Substitutions in a helical minibinder against a Halomonas DUF4376 protein

The surface that the binder covered on its target, a DUF4376 domain-containing protein from Halomonas, was largely helical, with a short stretch of strand and several loop residues. It mixed aliphatic and aromatic side chains with glutamines and charged groups.

The target sequence, possibly one domain of the protein, was: MSWLNDAEVKTADDLSREDKDKLISRIESQRKEQEAFGVVINGIRYSGDPCNRAALLEVVQFAREAQQTTFAAWKDSDGQFHANHPLSEVEQALHAIAQRRGALIALEGEYQAQVVRGEIGDINSLN

The starting binder, of 63 residues, was: SEEERRLSEQKKEVNRRIAELEEMLRKDPGDGEVKRALAAAEKASRQLWRANLIVSAEEDANQ

Folding the sequences together gives this model.
Amino acid sequence: MSWLNDAEVKTADDLSREDKDKLISRIESQRKEQEAFGVVINGIRYSGDPCNRAALLEVVQFAREAQQTTFAAWKDSDGQFHANHPLSEVEQALHAIAQRRGALIALEGEYQAQVVRGEIGDINSLN
Amino acid sequence: SEEERRLSEQKKEVNRRIAELEEMLRKDPGDGEVKRALAAAEKASRQLWRANLIVSAEEDANQ
């Protein structure tokens, strides 16, 4: 039976502490999943997972130290190659990834607080 | 579950749409139509996030 069709509305107050702990864990996992998508700039996707964030930071730092303003070949997060790719766009992508991650972490904290307070089921149960 | 997979697929589609709208807004920051579309897509993303969470919680509670 689809639990979206359940006629009785259940609240977060009906959840056990074990269920609340599971929800808290899942909120964090969903944040990481959405964070990993990253950003798109000029049609080019830059993924936001921890590995790619570290790689972007590293290549930006090295390019700056070498006083290079382009990358001869850039492989984006969808596997497409771009010639003479500008450093400034990668810097913009890093900034945008950080802003998106910060916003997602703020939502994670808000949703986890709602679970602790028993509120999250009230807002979305069975709608 | 299949319902979780369907919600996850819808979340990916909405995330792609958000990224497209964000790019359009960066190119034309004053576009009110794009601003409204982006706000609606962000709301849909949050609703899908919460729906996926509730599906998971109901599945666990029914074990």

All structures and effects on binding described here came from calculation, not experiment. Each design was made from, and compared with, the best so far, termed the incumbent. The first incumbent was the starting binder, which could not be placed reliably on the target.

The first design, Lys11Leu + Ala57Leu, left predicted binding about the same. With a leucine added to each helix, the binder still had no dependable position, and neither substitution was kept.

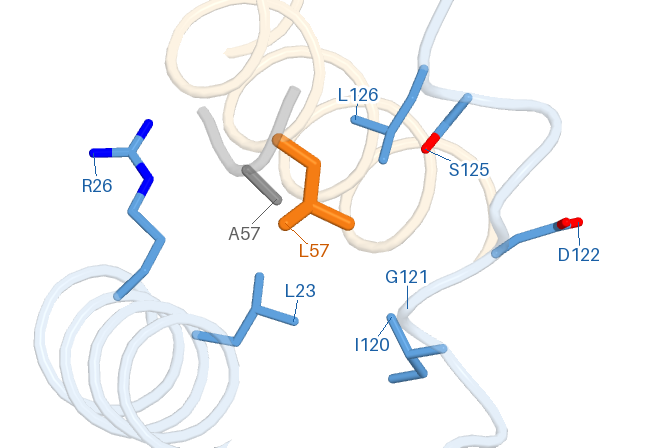
Ala57Leu is shown with target residues including Leu23, Arg26 and Ile120, with the old side chain gray, the new one orange and the target's residues blue. Here and below, any dashes link polar atoms that lie close in one sampled model; the discussion ignores those that don't recur across predictions.

Glu23Tyr + Val55Leu was level with the incumbent by the score. Its placement remained too uncertain for contacts to be interpreted, and the starting sequence stood.

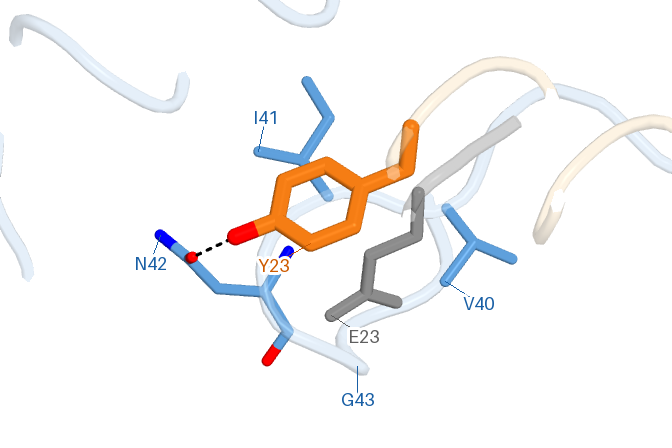
Glu23Tyr is shown with target Val40, Ile41, Asn42 and Gly43.

Glu23Asp was predicted to strengthen binding greatly. The binder now took up a defined position, with Asp23, in its first helix, lying against target Val40, Ile41 and Asn42 and hydrogen bonding to the backbone of Asn42 and Gly43. Aspartate is one methylene shorter than glutamate, and probably held its carboxylate at a better distance from the amides of this loop. The design became the incumbent.

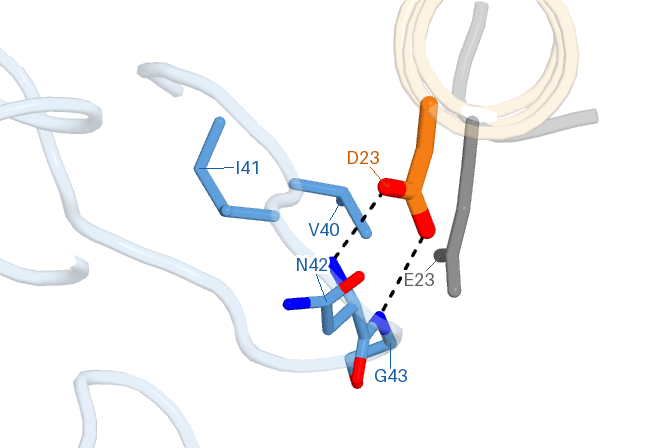
Glu23Asp is shown with the target segment from Val40 to Gly43.

Asn52Asp + Ile54Val, in the second helix, was predicted to improve binding. Whereas Asn52 had only grazed target Gln30, Asp52 rested against it and formed a salt bridge with target Arg26. Val54 kept the isoleucine's contact with target Ile123. Several polar contacts rearranged, with binder Glu22 pairing with target Arg100 and binder Asp60 losing its bridge to target Arg26. The new charge at position 52 was the likelier cause, though it was not tested alone. Both substitutions were carried forward.

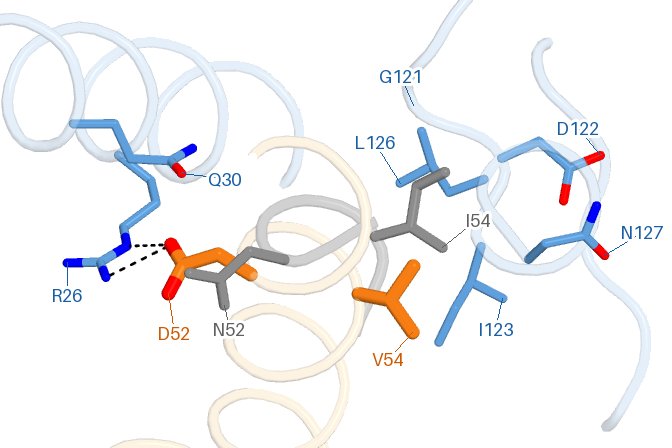
Asn52Asp and Ile54Val are shown with target residues including Arg26, Gln30 and Ile123.

With Leu48Gly + Arg50Lys, the modelled interface deteriorated sharply. Leu48 had made only slight contact with target Gln30, and Arg50 with target Tyr111, Ile120 and Leu126, yet the binder lost its defined position. Those contacts hardly explained the result, although glycine may have destabilized the second helix. The pair was discarded.

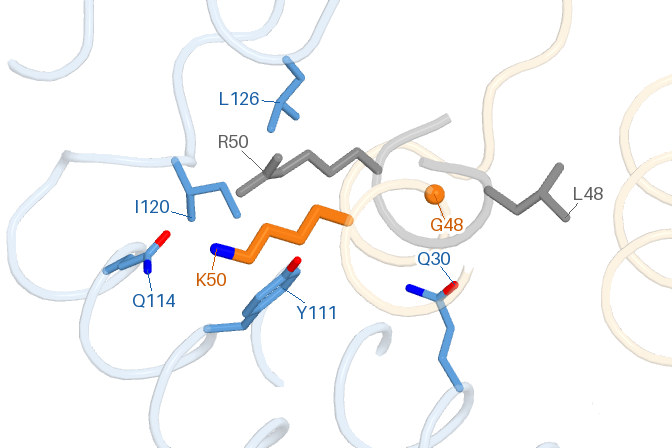
Leu48Gly and Arg50Lys are overlaid on the incumbent's pose, with target residues including Gln30, Tyr111 and Ile120.

Ala19Trp was predicted to weaken binding and was not kept. The tryptophan retained the alanine's contacts with target Phe37, Val39 and Val40, reached target Arg45 and hydrogen bonded to the backbone of target Gly38. Two hydrogen bonds appeared elsewhere, but binder Arg16, Glu22 and Ser45 lost interactions with target Phe37, Arg100 and Gln34, respectively. The bulky ring may have shifted a helix that alanine allowed to sit close.

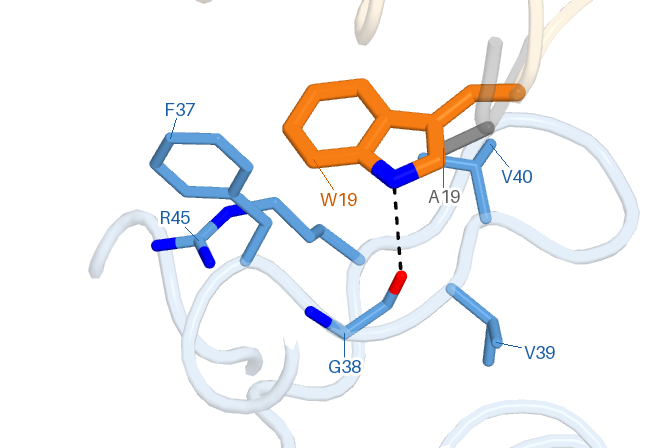
Ala19Trp is shown with target Phe37, Gly38, Val39, Val40 and Arg45.

Ile18Gln + Asp52Asn was inferior by the score. Binder position 18 lay at the margin of the interface with either side chain, whereas restoring Asn52 removed the salt bridge to target Arg26 and loosened contact with target Gln30. This again suggested that the carboxylate mattered, and the incumbent stood.

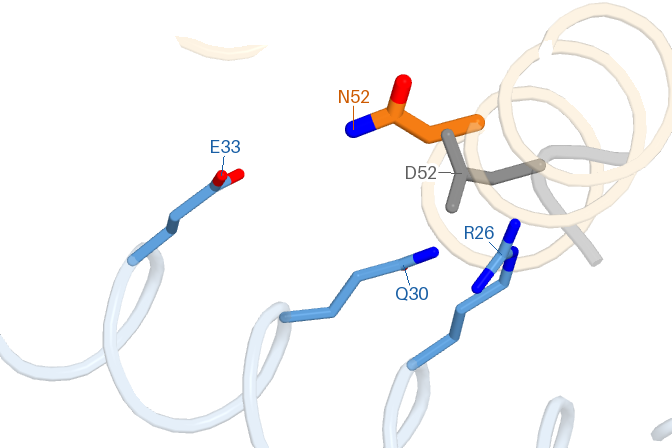
Asp52Asn is shown with target Arg26, Gln30 and Glu33.

Leu53Val + Val54Ala was predicted to impair binding and was set aside. Binder residue 53 still met target Ile27 but exchanged target Arg26 for Leu23, and Ala54 still reached target Ile123. A backbone hydrogen bond between binder Trp49 and target Gln30 disappeared. The smaller side chains perhaps filled this nonpolar patch less completely.

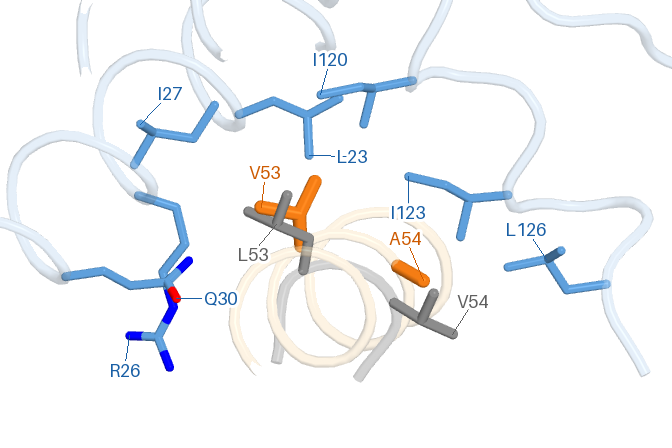
Leu53Val and Val54Ala are shown with target residues including Leu23, Ile27 and Ile123.

Arg16Gly + Leu53Ser was far inferior by the score. Arg16 had lain against target Phe37, and Leu53 against target Arg26 and Ile27, and without them no reliable complex emerged. A flexible glycine in the first helix, a small polar residue facing nonpolar surface, or both could have been responsible. Neither was retained.

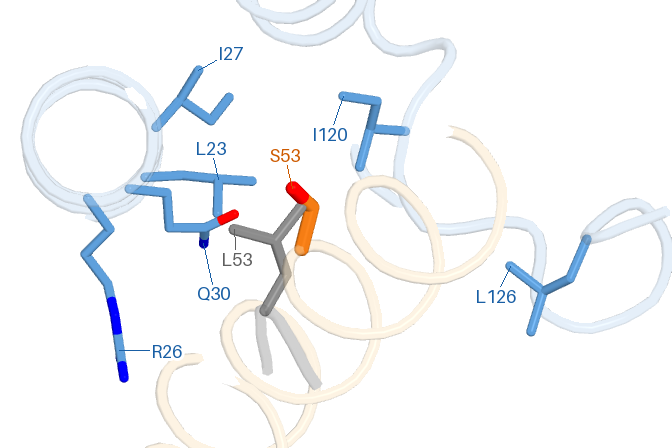
Leu53Ser is shown with target residues including Arg26, Ile27 and Ile120.

Glu22Gln made no appreciable difference to predicted binding. Its neutral amide reduced the salt bridge with target Arg100 to a glancing contact, implying that this ion pair contributed little. The incumbent kept Glu22.

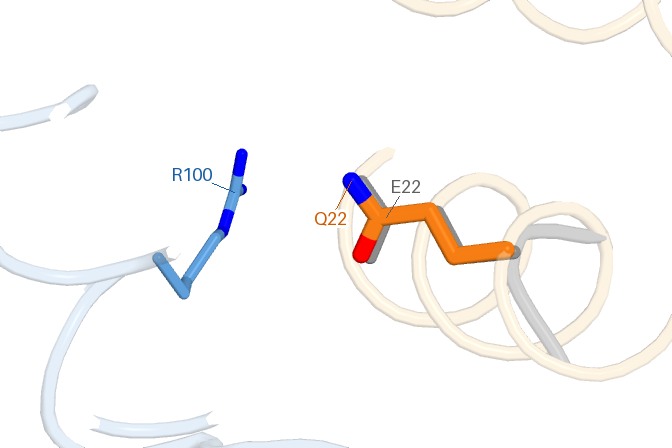
Glu22Gln is shown with target Arg100.

Asp23Ser + Asp60Glu was predicted to weaken binding severely and was dropped. Asp23 had engaged the backbone of target Asn42 and Gly43, and Asp60 had touched target Lys22, but the new binder could not be positioned with confidence. Serine, short and uncharged, probably could not replace the carboxylate at the loop, although Glu60 may also have contributed.

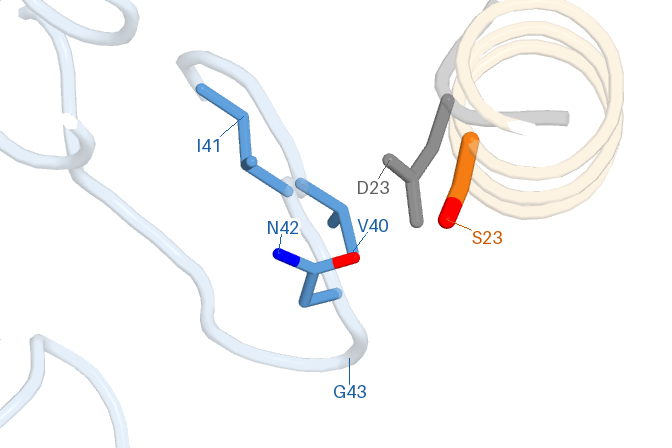
Asp23Ser is shown with target Val40, Ile41, Asn42 and Gly43.

With Glu22Asp + Arg26Asn, the modelled interface deteriorated greatly, and the incumbent stood. Neither new residue held a steady contact. Binder Arg26 had hydrogen bonded to the backbone of target Val40 and lain along target Ile41, and nearby binder Asp23 now also lost its bond to target Gly43. Since the salt bridge from binder Glu22 had seemed dispensable, losing the arginine's reach was the more plausible cause.

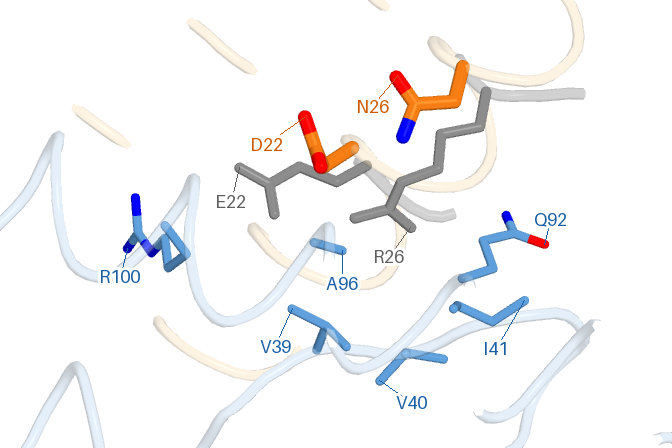
Glu22Asp and Arg26Asn are shown with target residues including Val40, Ile41 and Arg100.

Asp23Glu + Trp49Phe was predicted to impair binding greatly. Glu23 kept the backbone hydrogen bond to target Asn42 but not that to Gly43. Phe49 still met target Ile27, Gln30 and Tyr111, but lacked the tryptophan's contacts with target Arg31 and Leu107 and the backbone bond with Gln30. The salt bridge from binder Asp52 also broke. An overlong acid and an undersized ring may each have cost something, and neither was kept.

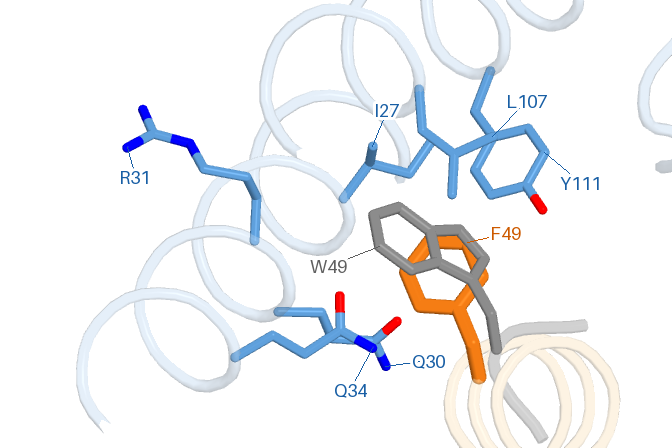
Trp49Phe is shown with target residues including Ile27, Arg31, Leu107 and Tyr111.

Asp52Glu + Ala57Thr was inferior by the score and was not adopted. Glu52 hydrogen bonded to target Gln30, but gave up the bridge to target Arg26 and approached the like charge of target Glu33. Thr57 merely brushed target Leu23, where alanine had made no stable contact. Length, as well as charge, therefore seemed to matter at binder position 52.

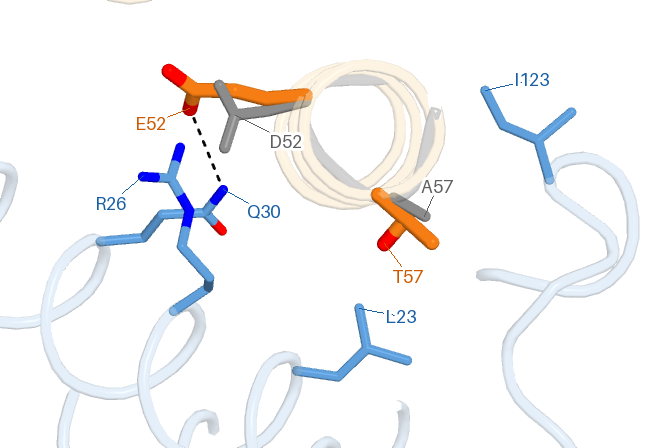
Asp52Glu and Ala57Thr are shown with target Leu23, Arg26, Gln30 and Ile123.

Lys11Arg + Arg26Ile was predicted to weaken binding greatly, and the incumbent stood. The binder no longer had a well-defined placement. Arg11 preserved the charge of a lysine that had paired with target Glu33, whereas the side chain of binder Ile26 could not hydrogen bond to the backbone of target Val40. This again implicated the binder's Arg26, without isolating it.

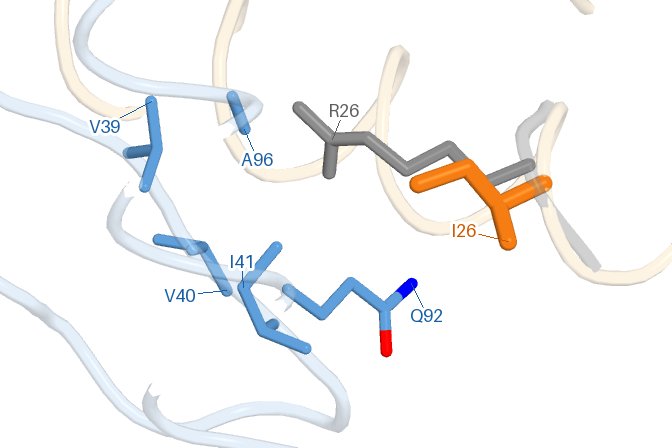
Arg26Ile is overlaid on the incumbent's pose, with target residues including Val39, Val40 and Ile41.

Lys11Met + Asn15Ile was superior by the score. Lys11 had bridged to target Glu33 but also lain near the positive charge of target Arg26, while the neutral Met11 settled against target Gln34. Ile15 gave up the asparagine's hydrogen bond to target Gln34 but stayed in contact with it and with target Phe37. Relief of repulsion and a more nonpolar partner for the aromatic ring may have outweighed the lost polar bonds. Both substitutions entered the incumbent.

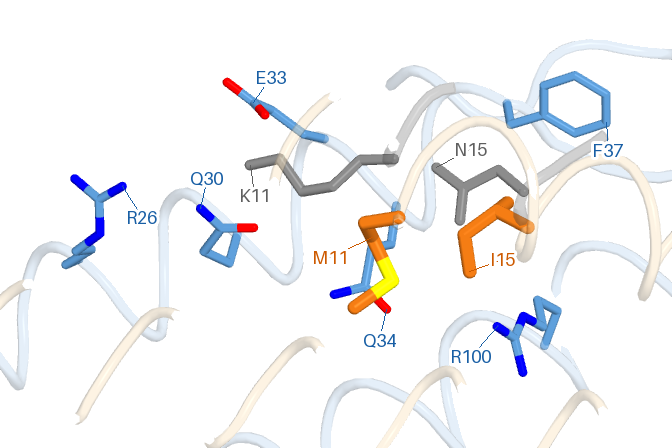
Lys11Met and Asn15Ile are shown with target residues including Arg26, Glu33, Gln34 and Phe37.

With Arg50Val + Asp60Leu, the modelled interface improved. Binder residue 50 traded a hydrogen bond to target Gln114 for nonpolar contact with target Ile123. Asp60 had only skimmed target Asp19 and Lys22, whereas Leu60 lay against both and against target Leu23. Binder Trp49 and Ser56 gained hydrogen bonds to target Gln30 and Arg26, respectively, although binder Leu53 and Ala57 each lost a contact. Greater burial of nonpolar surface was a plausible explanation, and the pair was carried forward.

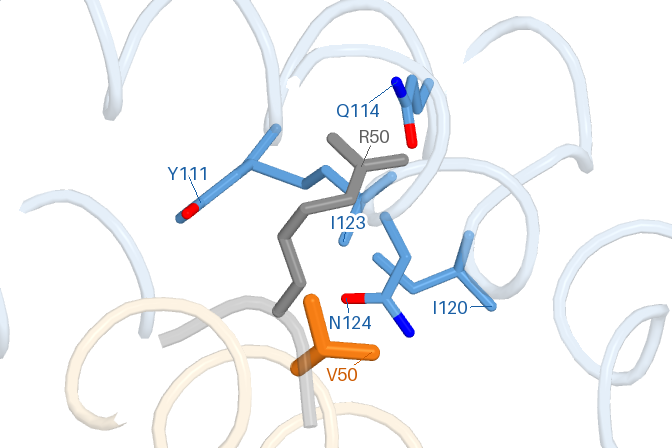
Arg50Val is shown with target residues including Gln114, Ile120 and Ile123.

Arg16Ile + Lys27Tyr left predicted binding essentially unchanged and was not adopted. Ile16 met target Phe37 as the arginine had, while Tyr27 lost the lysine's contact with target Asn42. Neither positive charge appeared essential.

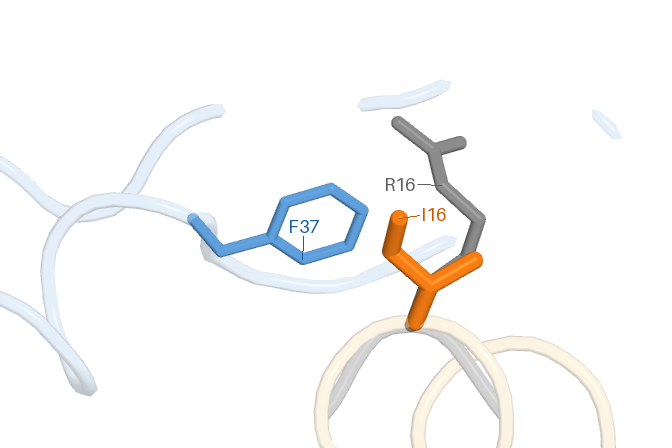
Arg16Ile is shown with target Phe37.

The best design overall was thus Lys11Met + Asn15Ile + Glu23Asp + Arg50Val + Asn52Asp + Ile54Val + Asp60Leu. It was far superior to the start by the score, and its interface was modelled with confidence.

Its sequence was: SEEERRLSEQMKEVIRRIAELEDMLRKDPGDGEVKRALAAAEKASRQLWVADLVVSAEELANQ

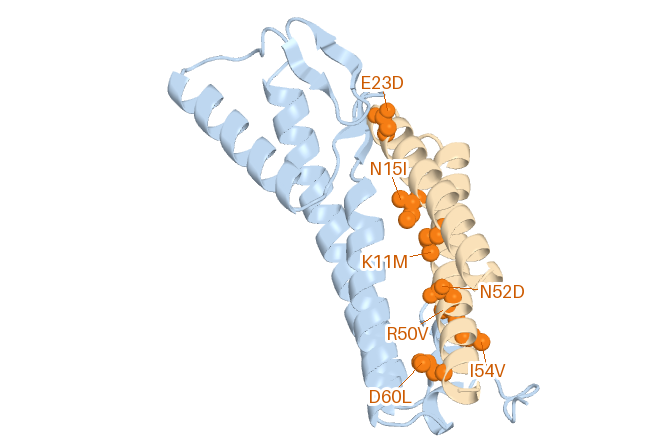
The final complex is shown with the target pale blue, the binder pale orange and side chains that differ from the start as orange spheres.

In the binder's first helix, the predictions favored above all an aspartate at position 23, bonded to the backbone of target Asn42 and Gly43. This was the only gain traced to a single substitution. Paired substitutions supported an arginine at binder position 26 to reach the backbone of target Val40, and nonpolar residues at 11 and 15 over target Gln34 and Phe37. At binder position 19, alanine was preferred to tryptophan.

In the second helix, the predictions favored tryptophan at 49 against target Gln30, Arg31, Leu107 and Tyr111, aspartate at 52 opposite target Arg26, and aliphatic residues at 50, 53, 54 and 60 toward target Leu23, Ile27, Ile120 and Ile123. Though the evidence came from pairs, they disfavored lengthening or neutralizing either aspartate, shrinking binder Arg26, Trp49 or Leu53, and placing glycine within either helix.